# Fitting a nanobody to a helical site on a DUF393 protein

This site poses a problem of mixed chemistry. Its helices expose aromatic and aliphatic side chains beside lysines and carboxylates, so a binder must cover greasy surface while finding partners for the charges it shields from water. The target is a DUF393 domain-containing protein from a marine sediment metagenome.

Target sequence: MRLTKFDETYIRANTKYFFGQKFITKEQCDSVMSWLKGKDDKEARILVVSWMRADAVWVEEMLPVAMRRFWYVAPLVFVGLKLIKRTLLKRVKELTSSSFKGVD

Starting nanobody: QVQLVETGGGLVQPGGSLKLSCAASGSDFKLNIMGWYRQAPGKQRELVATMDSGGFYVSEDSVKGRFTISRDNAKNTVYLQMNSLKPEDTAVYYCNAYPEKRPFLEYWGQGTQVTVSS

Here is the predicted structure of the unmutated complex.
Amino acid sequence: MRLTKFDETYIRANTKYFFGQKFITKEQCDSVMSWLKGKDDKEARILVVSWMRADAVWVEEMLPVAMRRFWYVAPLVFVGLKLIKRTLLKRVKELTSSSFKGVD
Amino acid sequence: QVQLVETGGGLVQPGGSLKLSCAASGSDFKLNIMGWYRQAPGKQRELVATMDSGGFYVSEDSVKGRFTISRDNAKNTVYLQMNSLKPEDTAVYYCNAYPEKRPFLEYWGQGTQVTVSS
Repeated sequence: MRLTKFDETYIRANTKYFFGQKFITKEQCDSVMSWLKGKDDKEARILVVSWMRADAVWVEEMLPVAMRRFWYVAPLVFVGLKLIKRTLLKRVKELTSSSFKGVD
Repeated sequence: QVQLVETGGGLVQPGGSLKLSCAASGSDFKLNIMGWYRQAPGKQRELVATMDSGGFYVSEDSVKGRFTISRDNAKNTVYLQMNSLKPEDTAVYYCNAYPEKRPFLEYWGQGTQVTVSS
């Protein structure tokens, strides 16, 4: 699986969340990229796609809550969260496209 | 604690069909990814097919067109419809599952034997 810098940043951020919740150790957190690269390439791809897709859904569900919580900058919250969702879904589309593959 | 129970294995003639089922129980976690691996004697366990809760799936090239993965999210159950079975499909088939977005944590079933023999 060809991982971009965006993918790595996302995977590390997601993993840091679980380290912060004390579900994983610091050693696991630091080794997440090695763990993922040790998997079958198709398995690694669906893991990352599924995580990004779940976050895109979560962002959309949280949009009205976040805009009310931070009402004084609601337009910035809207634009920022919509951009995050768009970025995640664009990458999901790239990872699920038949034209995006290192297949020989 | 999640428990995965596979059913549907057995002996079948080449060209035959089987449908495997794997039901998850015993956890408050939503299972995001569920799928199937197989291990033939003397070989390493290999991915067969896996599917997320939204229906996106991947499968090994050798089973494409012959095996179909599906899920019933309400029952936390994944299925593998295996058609046009070949002797090389003979293996123990294992159910596998991941909690949503959790790295490192994965669950495995005990396996079900599939034997394709004349």

All structures and changes in binding described here come from computation, and none from experiment. Residues are numbered sequentially along each chain, not by an antibody scheme. Each step mutates the incumbent, the best design so far. Mutated residues always belong to the binder.

## The helix carrying target Glu43 and Ile46

Step 1, Thr50→Val + Tyr98→Trp, is predicted to be strongly deleterious. In the incumbent, CDR2 Thr50 rests on target Ile46, while CDR3 Tyr98 hydrogen-bonds to target Lys39 and Glu43 and lies against target Leu47. Both mutations remove a hydroxyl, and tryptophan adds bulk. No reliable complex emerges, so the replacements' contacts are unknown. The starting design stays.

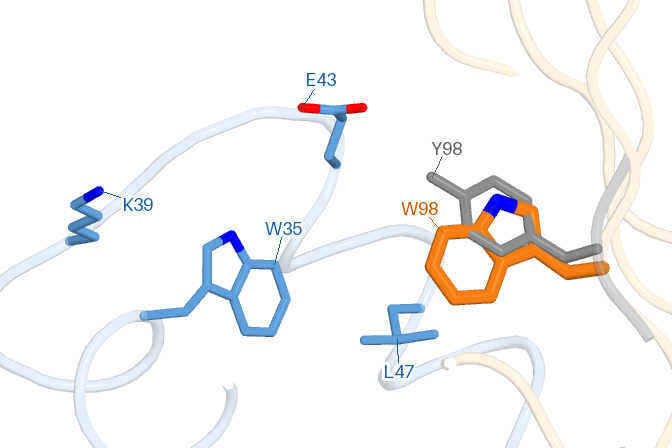
Tyr98→Trp near target Lys39, Glu43 and Leu47, with the old side chain gray, the new one orange and target residues blue. Each close-up shows one of several predicted models, with close polar atoms joined by dashes; the text counts only contacts that most of the models share.

Step 2, Ile33→Arg + Phe56→Pro, has a deleterious predicted effect. In CDR1, Ile33 covers target Leu47 and Ser50; arginine reaches Ile46 and Ser50 but brings positive charge near target Arg53. Proline gives up the phenyl ring's hold on target Ile46, Val49 and Thr96, and the binder's links to target Lys42 disappear. Repulsion and lost packing may both contribute.

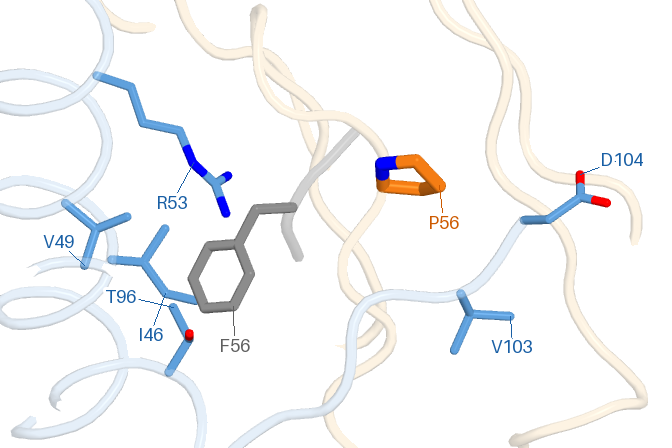
Phe56→Pro beside target Ile46, Val49 and Thr96.

## The CDR3 tip and its supporting contacts

Step 3, Lys101→Arg + Phe104→Ile, is also predicted to be deleterious. Lys101 lies along target Asn14, Phe18, Trp51 and Ala54 and forms a salt bridge with Asp55. Arginine keeps the bridge but packs on target Phe18 and Trp58, suggesting that charge alone is not enough. Of the target pocket around Phe104, formed by Ile24, Gln28, Val32 and Trp35, isoleucine reaches only Gln28 and Trp35.

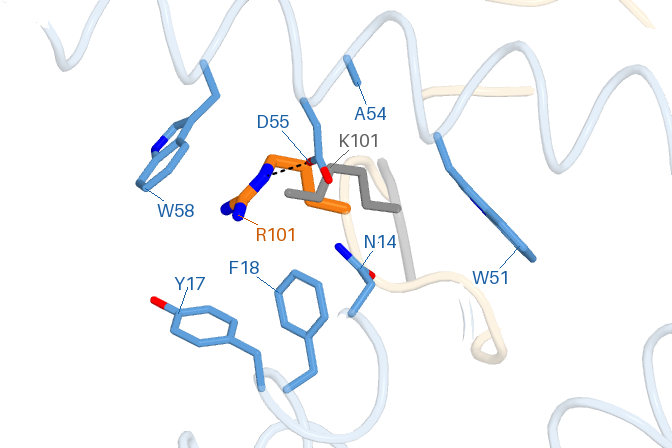
Lys101→Arg among target Asn14, Phe18, Trp51, Asp55 and Trp58.

For step 4, Arg102→Leu + Phe104→Val, the prediction is deleterious. Leucine preserves the arginine's contacts with target Phe18 and Phe23, but valine loses target Ile24 and Gln28. Binder Lys101 also loses its backbone hydrogen bond to target Asn14. An underfilled pocket may unsettle the loop.

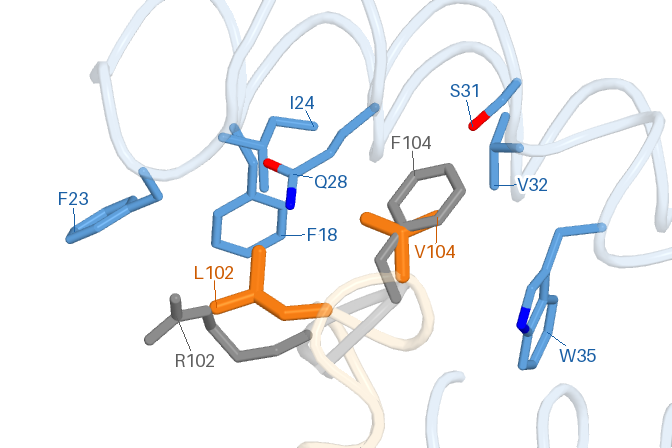
Arg102→Leu + Phe104→Val with target Phe18, Phe23, Val32 and Trp35.

Step 5, Ile33→Leu + Tyr98→Ile, comes out strongly deleterious in the prediction. Leu33 keeps the old contacts and adds target Ile46. Ile98 still touches target Leu47 but cannot hydrogen-bond to Lys39 or Glu43. Leaving those charges without their hydroxyl partner is the likelier cost.

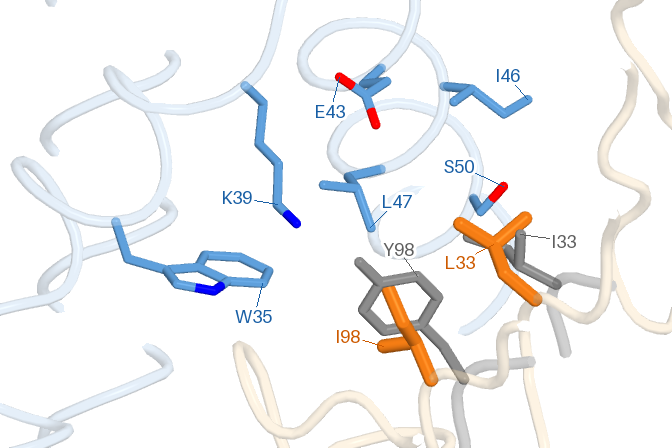
Ile33→Leu + Tyr98→Ile along target Lys39, Glu43, Ile46 and Leu47.

Step 6, Tyr57→Gly + Phe104→Leu, is predicted to be highly deleterious. CDR2 position 57 only grazes target Ile46 before and after, though glycine could loosen the backbone. Leu104 contacts target Phe18 and Val32, abandoning Ile24, Gln28 and Trp35, and binder Lys101 loses target Trp51. Leucine seems a poor substitute for a flat ring.

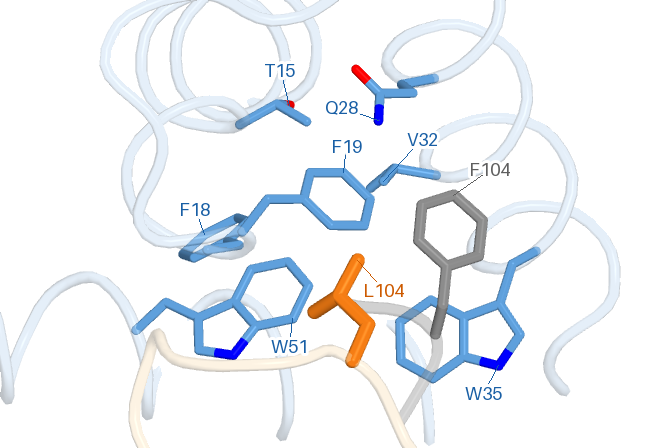
Phe104→Leu near target Phe18, Gln28, Val32 and Trp35.

Step 7, Ile33→Val + Pro103→Gly, gives a strongly deleterious prediction. Valine keeps target Leu47 and loses Ser50. Pro103 nestles among target Thr15, Phe18, Trp35 and Trp51, whereas glycine scarcely makes contact. Removing the ring probably costs both packing and loop rigidity. The starting design remains the incumbent.

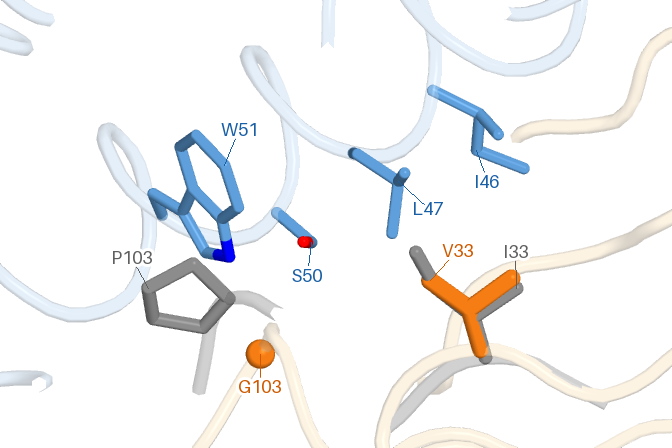
Pro103→Gly + Ile33→Val with target Ile46, Leu47, Ser50 and Trp51, the old binder overlaid on the new pose.

## The aliphatic patch and the flanking charges

Step 8, Ile33→Val + Phe56→Leu, is predicted to be beneficial. Val33 again keeps only target Leu47, and Leu56 covers target Ile46, Val49 and Thr96 as phenylalanine does, so this patch appears not to need an aromatic ring. Around target Glu43, binder Asn96 gains a hydrogen bond, Tyr98 gains packing, and the like charge of Glu106 is no longer close.

Neither mutation can be credited alone, but Val33's presence here points to Gly103 as the main liability in step 7. The new incumbent carries Val33 and Leu56.

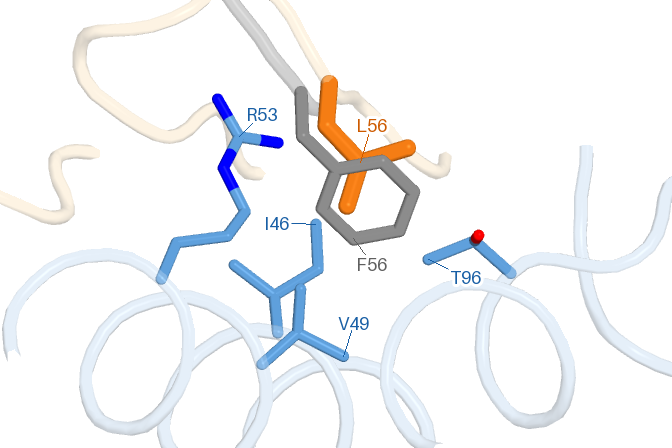
Phe56→Leu against target Ile46, Val49, Arg53 and Thr96.

In step 9, Lys101→Leu + Arg102→Met, the predicted effect is severely deleterious. Methionine maintains contact with target Phe18 and Phe23. Leu101 trades a backbone hydrogen bond to target Asn14 for one to Trp51 and sits against Asp55 without a salt bridge. An uncompensated carboxylate plausibly outweighs the packing that binder Phe104 gains.

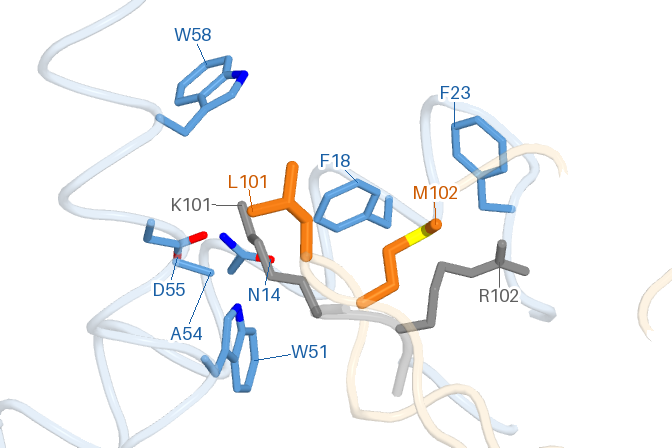
Lys101→Leu + Arg102→Met with target Asn14, Phe18, Phe23, Trp51 and Asp55.

Step 10, Tyr57→Val + Glu106→Gln, is predicted to be strongly deleterious. The incumbent's Tyr57 leans on target Asp104, and its CDR3 Glu106 pairs with target Lys39. Valine is shorter and glutamine is uncharged, but without a dependable pose the cause stays open.

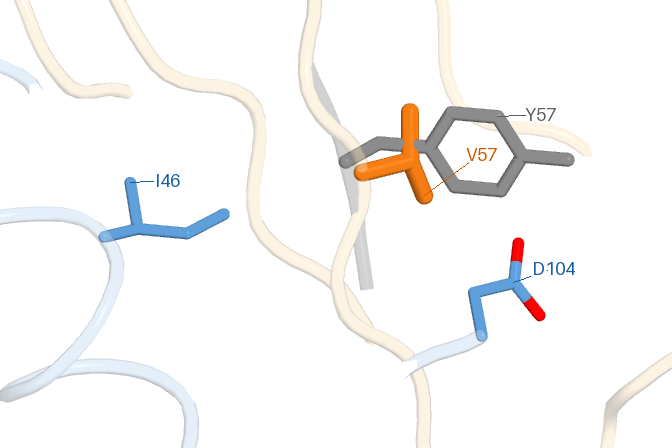
Tyr57→Val near target Ile46 and Asp104, the variant overlaid on the earlier design's pose.

## The aromatic cluster

Step 11, Leu56→Ile + Phe104→Leu, has a strongly deleterious predicted outcome. Ile56 leaves target Ile46 and Val49 for Arg53 while keeping Thr96, suggesting that side-chain branching matters. Leu104 retains target Val32 and Trp35 but exchanges Ile24 and Gln28 for Phe19 and Ser31. As in step 6, binder Lys101 loses its backbone bond to target Asn14.

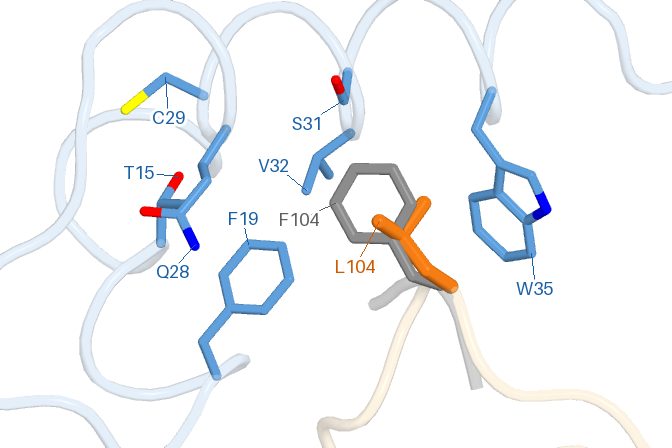
Phe104→Leu among target Phe19, Gln28, Ser31, Val32 and Trp35.

Step 12, Arg102→Phe + Pro103→Ile, is likewise predicted to be highly deleterious. Phe102 keeps target Phe18 and Phe23, but of the proline's partners Ile103 retains only target Trp51. Together with step 7, this suggests that proline's shape matters more than hydrophobic bulk.

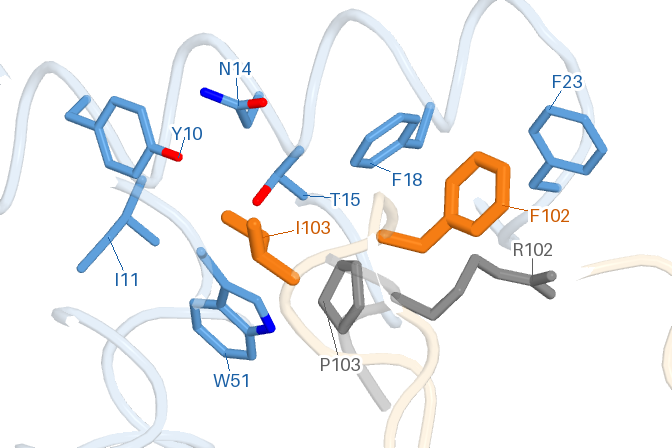
Arg102→Phe + Pro103→Ile near target Thr15, Phe18, Phe23 and Trp51.

For step 13, Lys101→Arg + Phe104→Arg, the prediction is strongly deleterious. Arg101 again bridges to target Asp55 but shifts away from Trp51, toward Tyr17 and Trp58. Arg104 touches target Phe18 and Trp35 and hydrogen-bonds to Ser31, yet loses Ile24, Gln28 and Val32. That bond probably cannot repay placing a charge on a largely nonpolar surface.

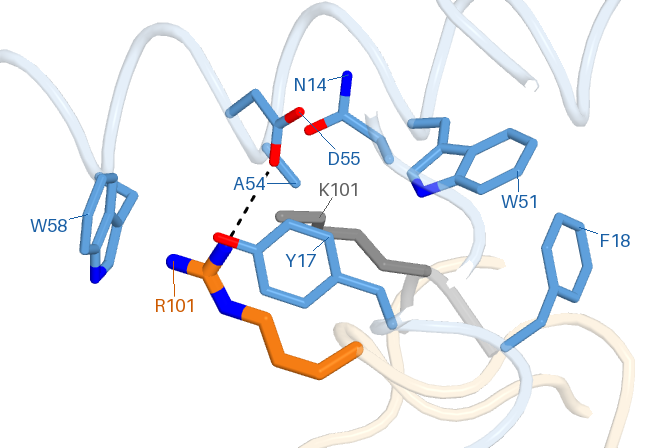
Lys101→Arg with target Tyr17, Trp51, Asp55 and Trp58.

## Polar contacts and the rim

Step 14, Tyr98→Thr + Glu106→Asp, is predicted to be severely deleterious. The mutations keep a hydroxyl and a carboxylate on shorter side chains, which may no longer reach target Lys39 and Glu43. This remains a guess, since no trustworthy pose results.

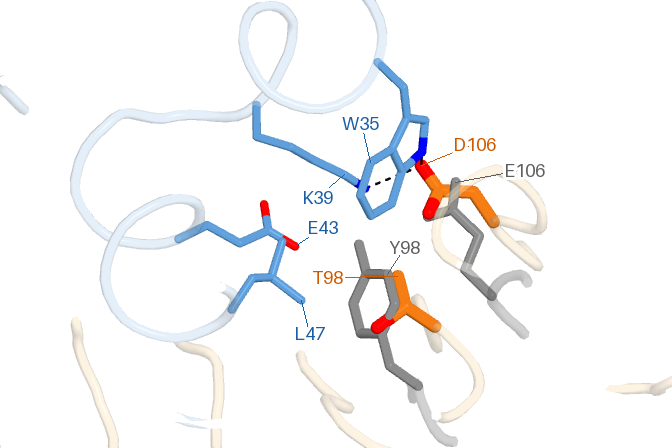
Tyr98→Thr + Glu106→Asp near target Trp35, Lys39, Glu43 and Leu47.

Step 15, Asn32→Pro + Tyr57→His, yields a beneficial prediction. CDR1 Pro32 gives up the asparagine's hydrogen bond to target Ser50, while His57 keeps a ring against target Asp104. Binder Thr50 gains packing on target Glu43 and Lys101 gains a hydrogen bond to target Asn14, although Pro103 loses target Trp35.

Proline may stiffen CDR1, and histidine may suit an acidic neighbor, but the local contacts do not clearly explain the gain. Both mutations join the incumbent.

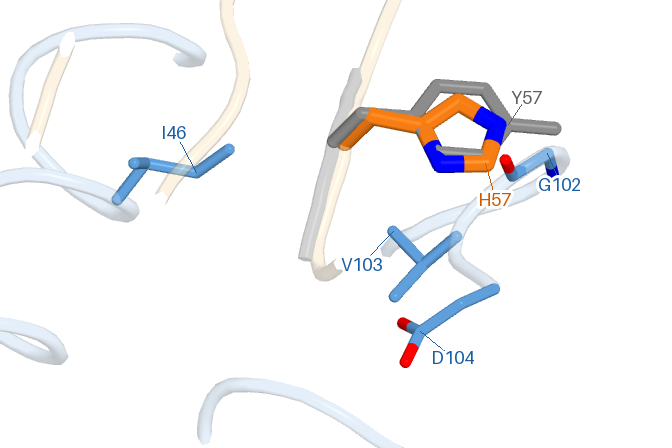
Tyr57→His beside target Ile46, Val103 and Asp104.

Step 16, Tyr98→Asp + Lys101→Pro, is predicted to be strongly deleterious. Aspartate would put a negative charge near target Glu43. Proline has neither a charge for target Asp55 nor a backbone NH to donate. These are chemical expectations, as the modelled complex is too uncertain to read.

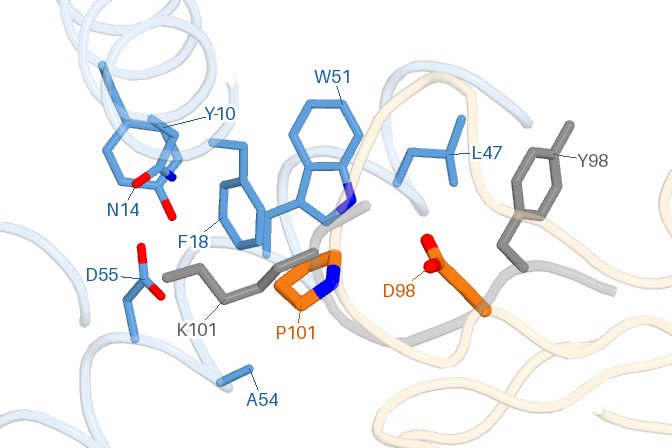
Tyr98→Asp + Lys101→Pro with target Asn14, Leu47, Trp51 and Asp55.

## The whole interface

The best design is that of step 15, carrying Asn32→Pro + Ile33→Val + Phe56→Leu + Tyr57→His. It is predicted to bind better than the start, with a confidently modelled interface.

Final nanobody: QVQLVETGGGLVQPGGSLKLSCAASGSDFKLPVMGWYRQAPGKQRELVATMDSGGLHVSEDSVKGRFTISRDNAKNTVYLQMNSLKPEDTAVYYCNAYPEKRPFLEYWGQGTQVTVSS

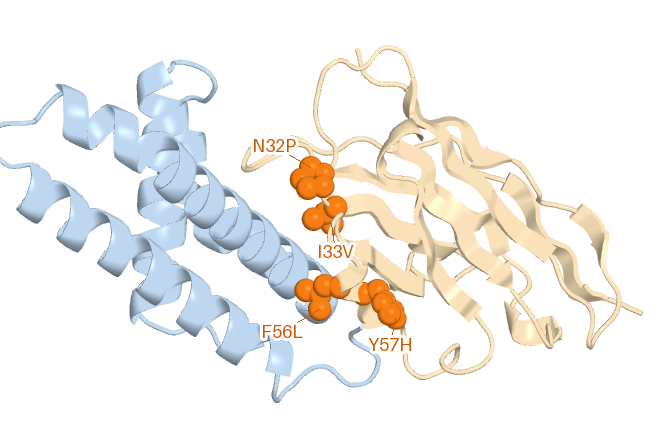
The final complex, with the target pale blue, the binder pale orange and the side chains that differ from the start as orange spheres.

Because mutations come in pairs, preferences at single positions are inferences. The predictions favor leaving the binder's CDR3 intact. Tyr98 offers a long, hydroxyl-tipped ring to target Lys39 and Glu43, with Glu106 also pairing with Lys39. Lys101 supplies a slender cation that runs past target Trp51 to Asp55. Pro103 provides a rigid turn against target Thr15 and Phe18, and Phe104 fills the pocket at target Val32 and Trp35. Various side chains at binder position 102 contact target Phe18 and Phe23, but no design replacing its arginine comes out ahead.

The predicted gains lie in CDR1 and CDR2: compact aliphatic residues, Val33 and Leu56, over target Ile46, Leu47 and Val49, with Pro32 and a polar ring at 57 on the rim. The predictions disfavor positive charge near target Arg53, proline or isoleucine at binder position 56, aliphatic or charged replacements for Phe104, and changes that remove or shorten the partners of target Lys39, Glu43 and Asp55.